# Refining a nanobody against a response regulator receiver

The target is a response regulator receiver from Pseudodesulfovibrio, possibly one domain of a larger protein.

Target sequence: MKILLVDDEVELVSAMAERLQLRGYDADWTDSGDDALVMARTCSYDLAVLDIRMPKISGLELKRRLFELCPSMKFIFLSGQGSESDFKEGCAGGVCYLIKPIRIEDLVARIEEDATHGGDQ

Starting nanobody (VHH): QVQLVESGGGSVQAGGSLRLSCAASGSISRLKQFGWFRQAPGKEREGVAALNSVLGATYYADSVKGRFTVSLDNAKNTVYLQMNSLKPEDTALYYCAAANGVSRVNLLPIIYRYWGQGTQVTVSA

The two are predicted to dock like this:
């Protein structure tokens, strides 16, 4: 499984990627939606972990563009507490949500849950 | 684990050239971006050049544009910094850095997780 993490908070996203790599996951990161689309052009990523609120492009819009490019890609959204309270933790329709701040163990559990459910949508 | 080892530093007169090398070893397949940084005595570490191996792009600080060139030799897993038309202001300890991701702010140290120990460049008037 190859994972792409996208979050405009560089220190956060680079640390999350490193911690996933220490646990044996193949994880890359970027702080830009435009760069994420370039990195994903070969459809080599199975899962994208997207921050919902980013400058210039929301994680929801980035998901739409990534899905058009790579229809088999799965998604986990990261939502900020208090400012995006419409989102609940969980998975529905092949899309999972986590509420910040994120513990690495919770992210790993959500990743493994996606893999177990076969990844349709 | 990633190790970065710089070499090629030294002393040169103004107008001269040097080529720095940064040999990467270990779990290097995860490295997506390389940067060169420098720090002069009493100054903050500043970004000099960056190479994005995923996007195939290079980036330079305004102070070195047209004089410095960053490149990557994939066969040797070695990043180079060719420094031409050197000035006394280029005197600094030069660091190689690497990241497992891609950032638009690629001349900022915060995006780099792996660092070499540095190689000294001294440019005399």

The site centers on a target strand, A27 to T30, with nearby helices and loops. It mixes hydrophobic residues (V10, W29, V38, M39) with acidic ones (D8, E11, D28, D31, D35). Numbering is sequential along each chain and follows no antibody scheme. All structures and binding effects here are computed, not measured.

In the starting binder, CDR3 residue V102 forms backbone-to-backbone hydrogen bonds with target W29 and D31. Beside it, binder N100 hydrogen-bonds to target Q21 and W29, and binder S103 to target D31. CDR1 residue K32 forms a salt bridge with target D28, while CDR2 residues V54 and L55 rest against target M39 and V38.

## 1. V105R

All told, the V105R variant is predicted to bind the target more strongly than the starting design. In CDR3, the valine only grazes target V10 and D31. Arginine lies against V10, hydrogen-bonds to the backbone of target D8 and forms a salt bridge with D31. A long, positive side chain plausibly suits this acidic patch. Binder R30 also gains a salt bridge with target D26. V105R is carried forward.

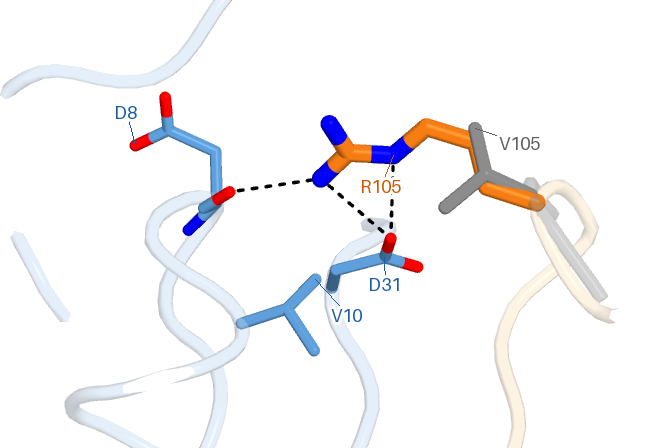
V105R beside target D8, V10 and D31, with the old side chain gray, the new one orange and target residues blue. Throughout, dashed lines are the polar contacts of just the one model drawn; only those that persist from model to model count as bonds in the text.

## 2. S103H and R113T

Predicted engagement of the target falls sharply with S103H and R113T, both in CDR3. In the best design so far, binder S103 sits against target W29 and hydrogen-bonds to D31, while binder R113 has no stable contact. The variant cannot be placed reliably, so its contacts are unknown. Histidine may be too bulky for the serine's niche, although the replacements are not tested separately. Neither is kept.

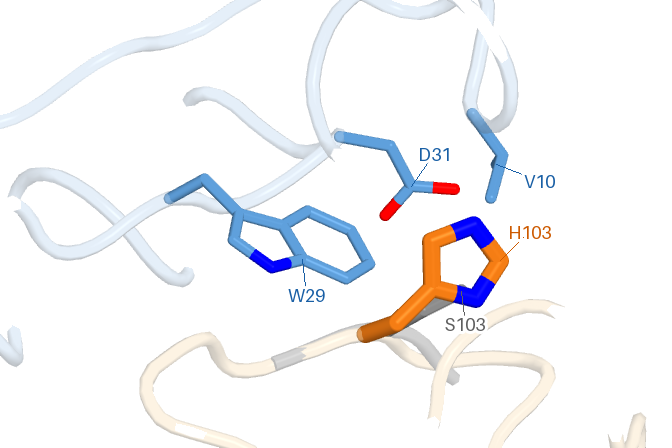
S103H near target V10, W29 and D31.

## 3. L55R, N100S, I111M and R113G

This variant combines L55R in CDR2 with N100S, I111M and R113G in CDR3. Predicted affinity worsens greatly, and the binder adopts a different pose. Binder residue 55 leaves target V38 for a salt bridge with E18, residue 100 trades target Q21 and A27 for D35, and residue 111 moves from target W29 to M39. Binder position 113 lacks a lasting contact either way. With the interface rearranged, no single replacement can be blamed, and the set is dropped.

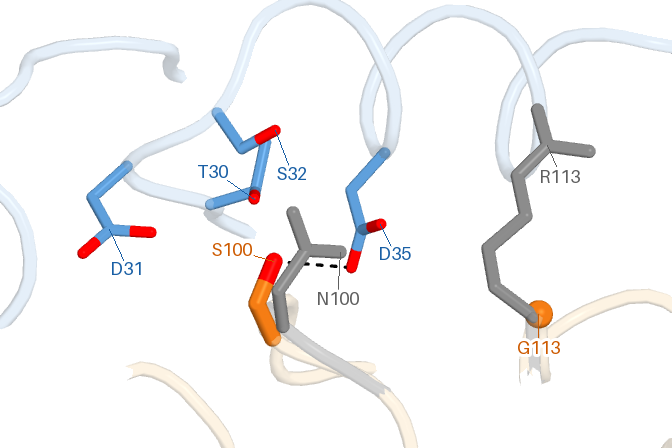
N100S and R113G with target T30, D31, S32 and D35, the old binder laid onto the new pose.

## 4. G101L

With G101L, the nanobody is expected to rank far below the best design so far as a binder. This CDR3 glycine only brushes target W29, yet leucine leaves no trustworthy bound structure. Glycine takes little room and permits unusual backbone angles, and either property could matter next to the backbone pairing of binder V102. A residue can thus be important while making little contact. G101 stays.

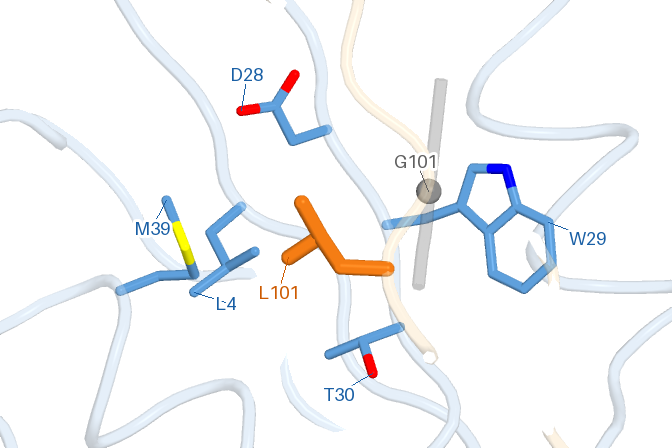
G101L amid target L4, D28, W29, T30 and M39.

## 5. N100L and S103H

With N100L and S103H, computed binding comes out much weaker than for the best design so far. Binder N100 hydrogen-bonds to target Q21 and the A27 backbone, and binder S103 to target D31, but the variant has no dependable pose to compare. A leucine side chain cannot form hydrogen bonds, and S103H again accompanies a large loss, so either could contribute. Both are discarded.

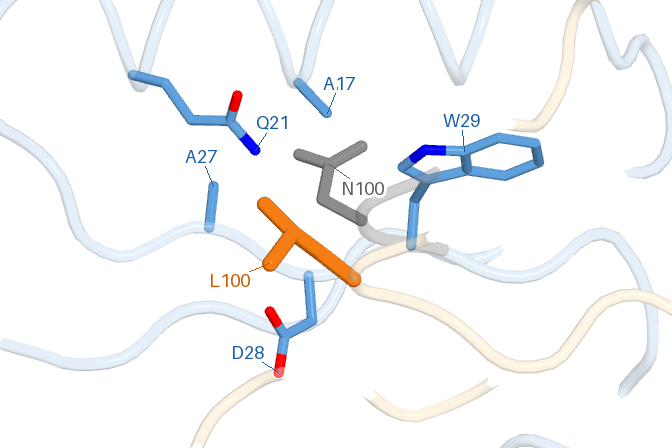
N100L near target A17, Q21, A27, D28 and W29.

## 6. V54F and I110T

With V54F and I110T, the modelled grip on the target is about as tight as before. In CDR2, phenylalanine covers target V38 and M39 as valine does. In CDR3, threonine keeps the isoleucine's contact with target E11 and adds a hydrogen bond to it. Such a bond need not help, since it often replaces one to water. The best design so far is unchanged.

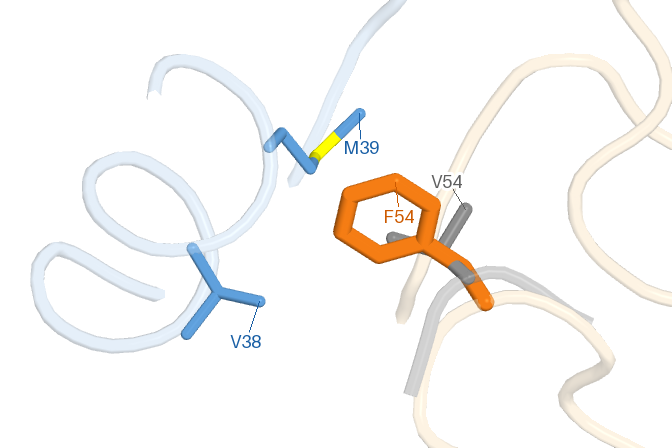
V54F beside target V38 and M39.

## 7. Q33P, A57S, V102L and R105S

Overall, the variant with Q33P, A57S, V102L and R105S is predicted to bind far more weakly, and no convincing pose emerges. Binder Q33 (CDR1) and A57 (CDR2) have no regular target contacts to lose, though proline could distort the fold. Leucine might crowd the spot where binder V102 meets target D35 and M39, and serine cannot reproduce the salt bridge from binder R105 to target D31. These possibilities cannot be separated, and nothing is kept.

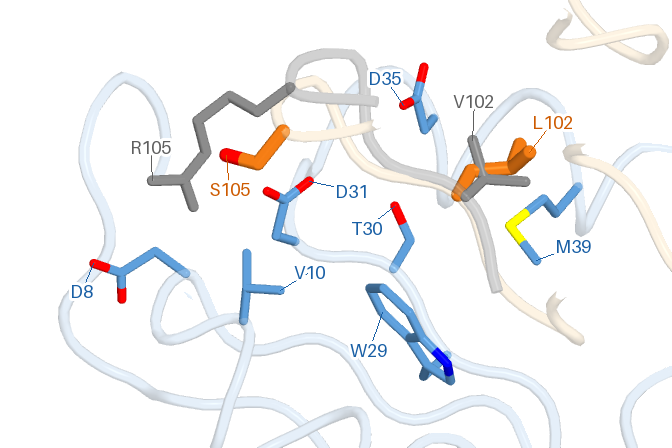
V102L and R105S with target D8, V10, W29, T30, D31, D35 and M39.

## 8. L31I and N100S

Modelled engagement of the target strengthens with L31I and N100S. CDR1 position 31 has no consistent target contact before or after. At binder position 100, serine retains the hydrogen bond to target Q21 but loses the one to the A27 backbone. These contacts do not explain the gain. N100S also appears in variant 3, showing that a poor combination need not condemn each member. Both replacements are carried forward.

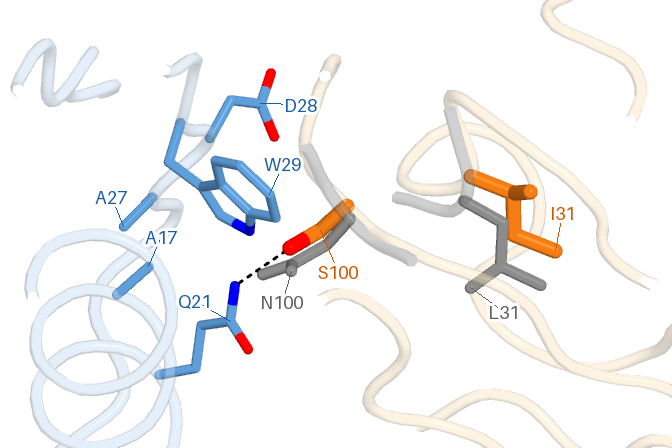
N100S and L31I with target A17, Q21, A27, D28 and W29.

## 9. A57S

Next comes A57S alone. Predicted affinity is essentially maintained. Neither alanine nor serine at this CDR2 position holds a contact with the target, so the added hydroxyl probably has nothing there to act on. The design keeps A57.

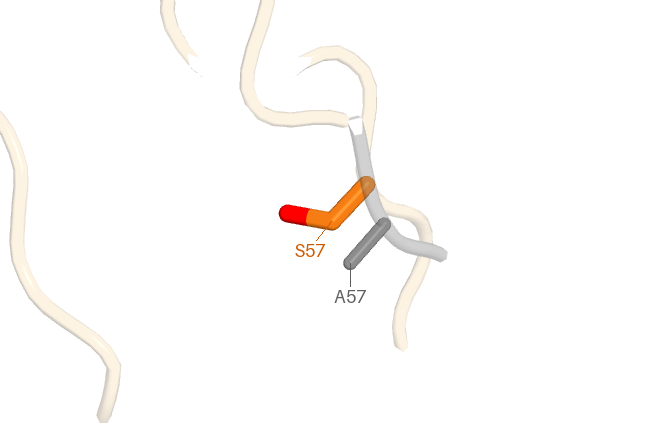
A57S, with no target residue close enough to be drawn.

## 10. S100T

With S100T, predicted binding ranks alongside that of the best design so far. Threonine preserves the serine's hydrogen bond to target Q21, and binder R113 gains one to the same residue. Position 100 appears to accept either small hydroxyl-bearing side chain, with no clear benefit from the extra methyl group. S100 stays.

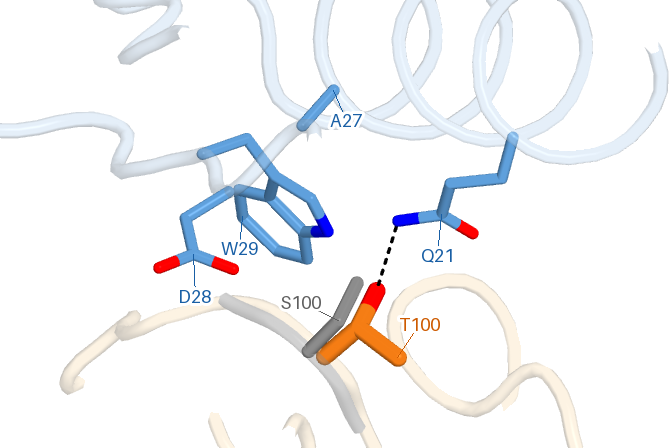
S100T near target Q21, A27, D28 and W29.

## 11. V102T

With V102T, computed binding comes out weaker than for the best design so far. The backbone bonds to target W29, T30 and D31 survive, but the valine's packing against target D35 and M39 gives way to hydrogen bonds with T30 and D35. Elsewhere, binder N52 bonds to target D35, binder V54 meets target V38, and binder R104 approaches the like-charged target K56.

Threonine is nearly the same shape as valine, so the loss suggests that this spot prefers a nonpolar group, perhaps because stripping water from a hydroxyl is costly. V102 stays.

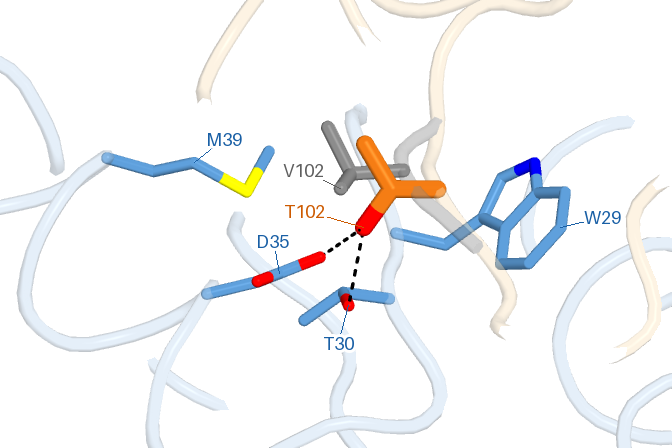
V102T among target W29, T30, D35 and M39.

## 12. R30K

The R30K variant's predicted grip is neither appreciably tighter nor looser than before. In the best design so far, this CDR1 arginine only skims target Q21, D26 and D28, and lysine just skims D28. Exchanging positive residues at such a loose contact seems to matter little. R30K is not adopted.

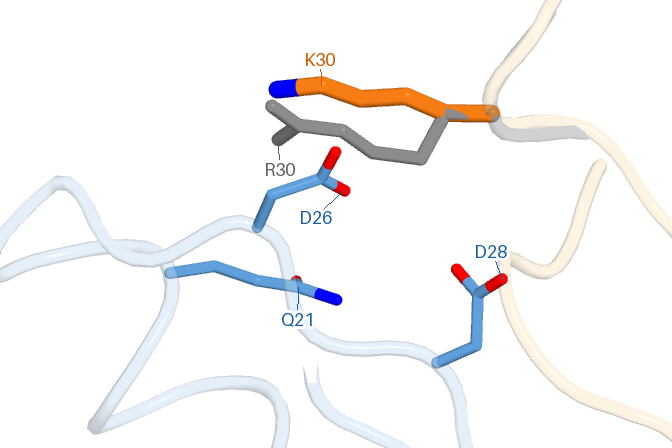
R30K near target Q21, D26 and D28.

## 13. S103G, R104P, I110L and R113W

Taken together, S103G, R104P, I110L and R113W are predicted to weaken binding greatly. Beforehand, binder S103 contacts target W29 and D31, binder I110 touches target E11, and binder R104 and R113 form salt bridges with target D35 and E18, respectively. Afterward, the binder's placement is uncertain. Losing positive charge against an acidic surface may hurt, as may reshaping CDR3 with adjacent glycine and proline. The set is dropped.

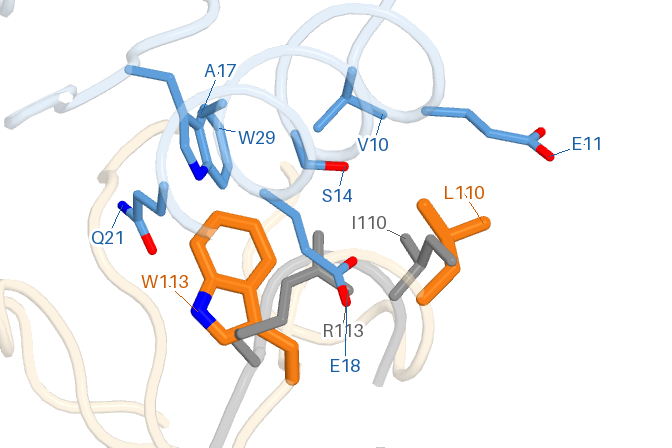
R113W and I110L with target V10, E11, S14, A17, E18, Q21 and W29.

## 14. R30S, L55S, R105K and I110L

Predicted engagement intensifies with R30S, L55S, R105K and I110L. Binder R105 by now only grazes target V10 and D31, whereas lysine settles against V10. Binder L110 keeps the contact with target E11, S30 remains marginal near target D28, and S55 gives up the leucine's contact with target V38. Elsewhere, binder R113 gains a hydrogen bond to target Q21, and binder R104 loses its salt bridge with target D35. These mixed changes identify no single cause. All four replacements are carried forward.

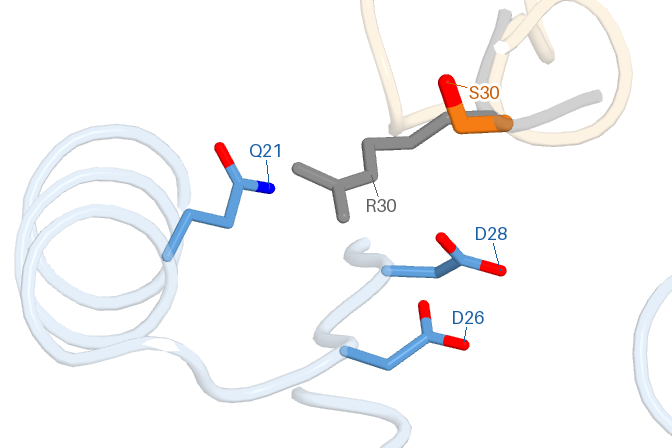
R30S near target Q21, D26 and D28.

## 15. A57S and K105R

Here A57S accompanies K105R. Expected affinity holds roughly steady. Binder position 57 still has no target partner, and arginine at 105 leans on target V10 just as lysine does. Either long, positive residue appears acceptable, which suggests that R105K alone does not account for the preceding gain. Neither replacement is kept.

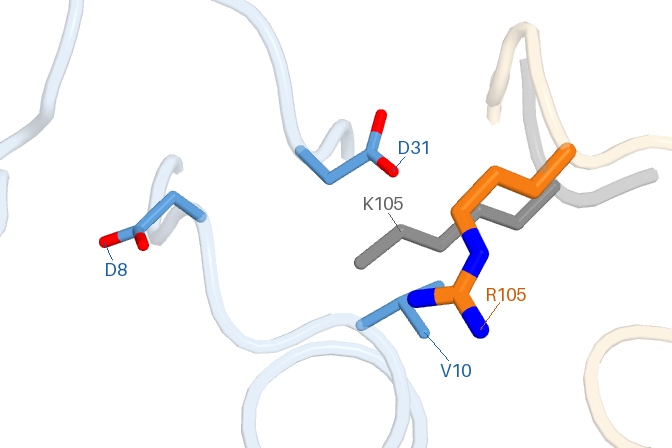
K105R beside target D8, V10 and D31.

## 16. N52K, L108R, L110Y and R113G

With N52K, L108R, L110Y and R113G, modelled binding ranks far below that of the best design so far. In CDR2, K52 turns a faint contact with target D35 into a salt bridge, and in CDR3, Y110 reaches target V10 as well as E11. However, binder position 108 loses its light touch on target V10, G113 cannot keep the arginine's bond to target Q21, and binder V54 leaves target M39. The losses may outweigh the additions, but the cause is unresolved. The set is discarded.

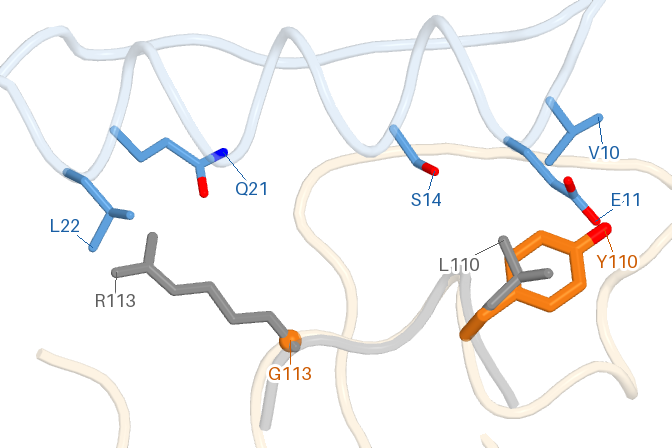
L110Y and R113G with target V10, E11, S14, Q21 and L22.

## 17. S103G and L110F

With S103G and L110F, predicted binding comes out weaker than for the best design so far. Binder F110 adds target V10 to the leucine's E11 contact, but G103 loses the serine's hydrogen bond to target D31 and most of its contact with W29. Binder V102 also loses target M39, although binder V54 gains target V38 and binder R104 bonds to target D8 and D31. Removing the serine plausibly loosens the center of CDR3, but L110F could contribute. Neither is kept.

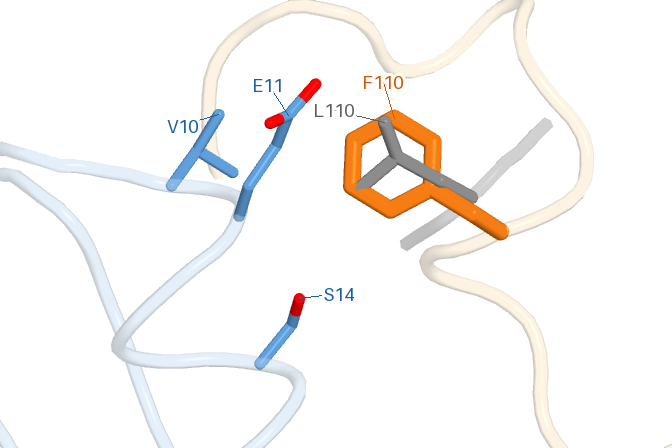
L110F beside target V10, E11 and S14.

## The final design

Variant 14 is the best overall, with far stronger predicted binding than the starting design. Relative to the start, it carries R30S, L31I, L55S, N100S, V105K and I110L, and its interface is modelled with confidence.

Final sequence: QVQLVESGGGSVQAGGSLRLSCAASGSISSIKQFGWFRQAPGKEREGVAALNSVSGATYYADSVKGRFTVSLDNAKNTVYLQMNSLKPEDTALYYCAAASGVSRKNLLPLIYRYWGQGTQVTVSA

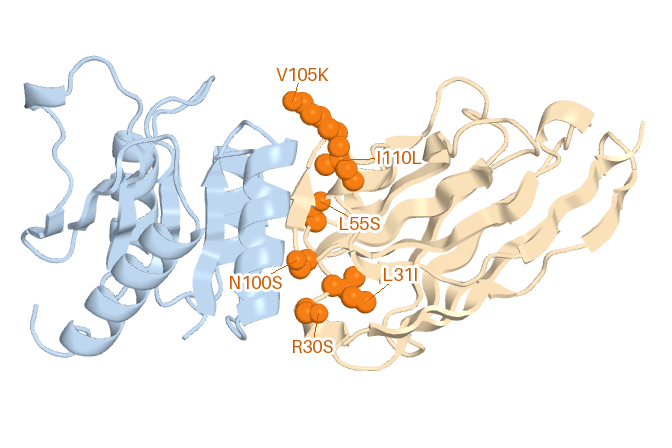
The final complex, with the target pale blue, the binder pale orange and side chains that differ from the start as orange spheres.

## What this target wants from a binder

The predictions favor a compact CDR3 segment whose backbone pairs with target W29 and D31. In the binder, that means serine or threonine at 100 to bond with target Q21, glycine at 101, nonpolar valine at 102 against target D35 and M39, and serine at 103 against target W29 and D31. Every variant replacing S103 fares worse, though none changes it alone.

Around this core, they favor lysine or arginine at binder position 105, beside target V10 and its acidic neighbors. Supporting contacts join binder K32 to target D28, binder V54 to target M39, binder L110 to target E11, binder I111 to target W29 and binder R113 to target Q21. Binder positions 30, 54, 57 and 110 appear to allow some variety.

The predictions argue against bulk at 101 and a polar group at 102 and, less directly, against replacing S103 or R113. Extra hydrogen bonds or salt bridges do not reliably improve predicted binding, so preserving the fit of the CDR3 core comes first.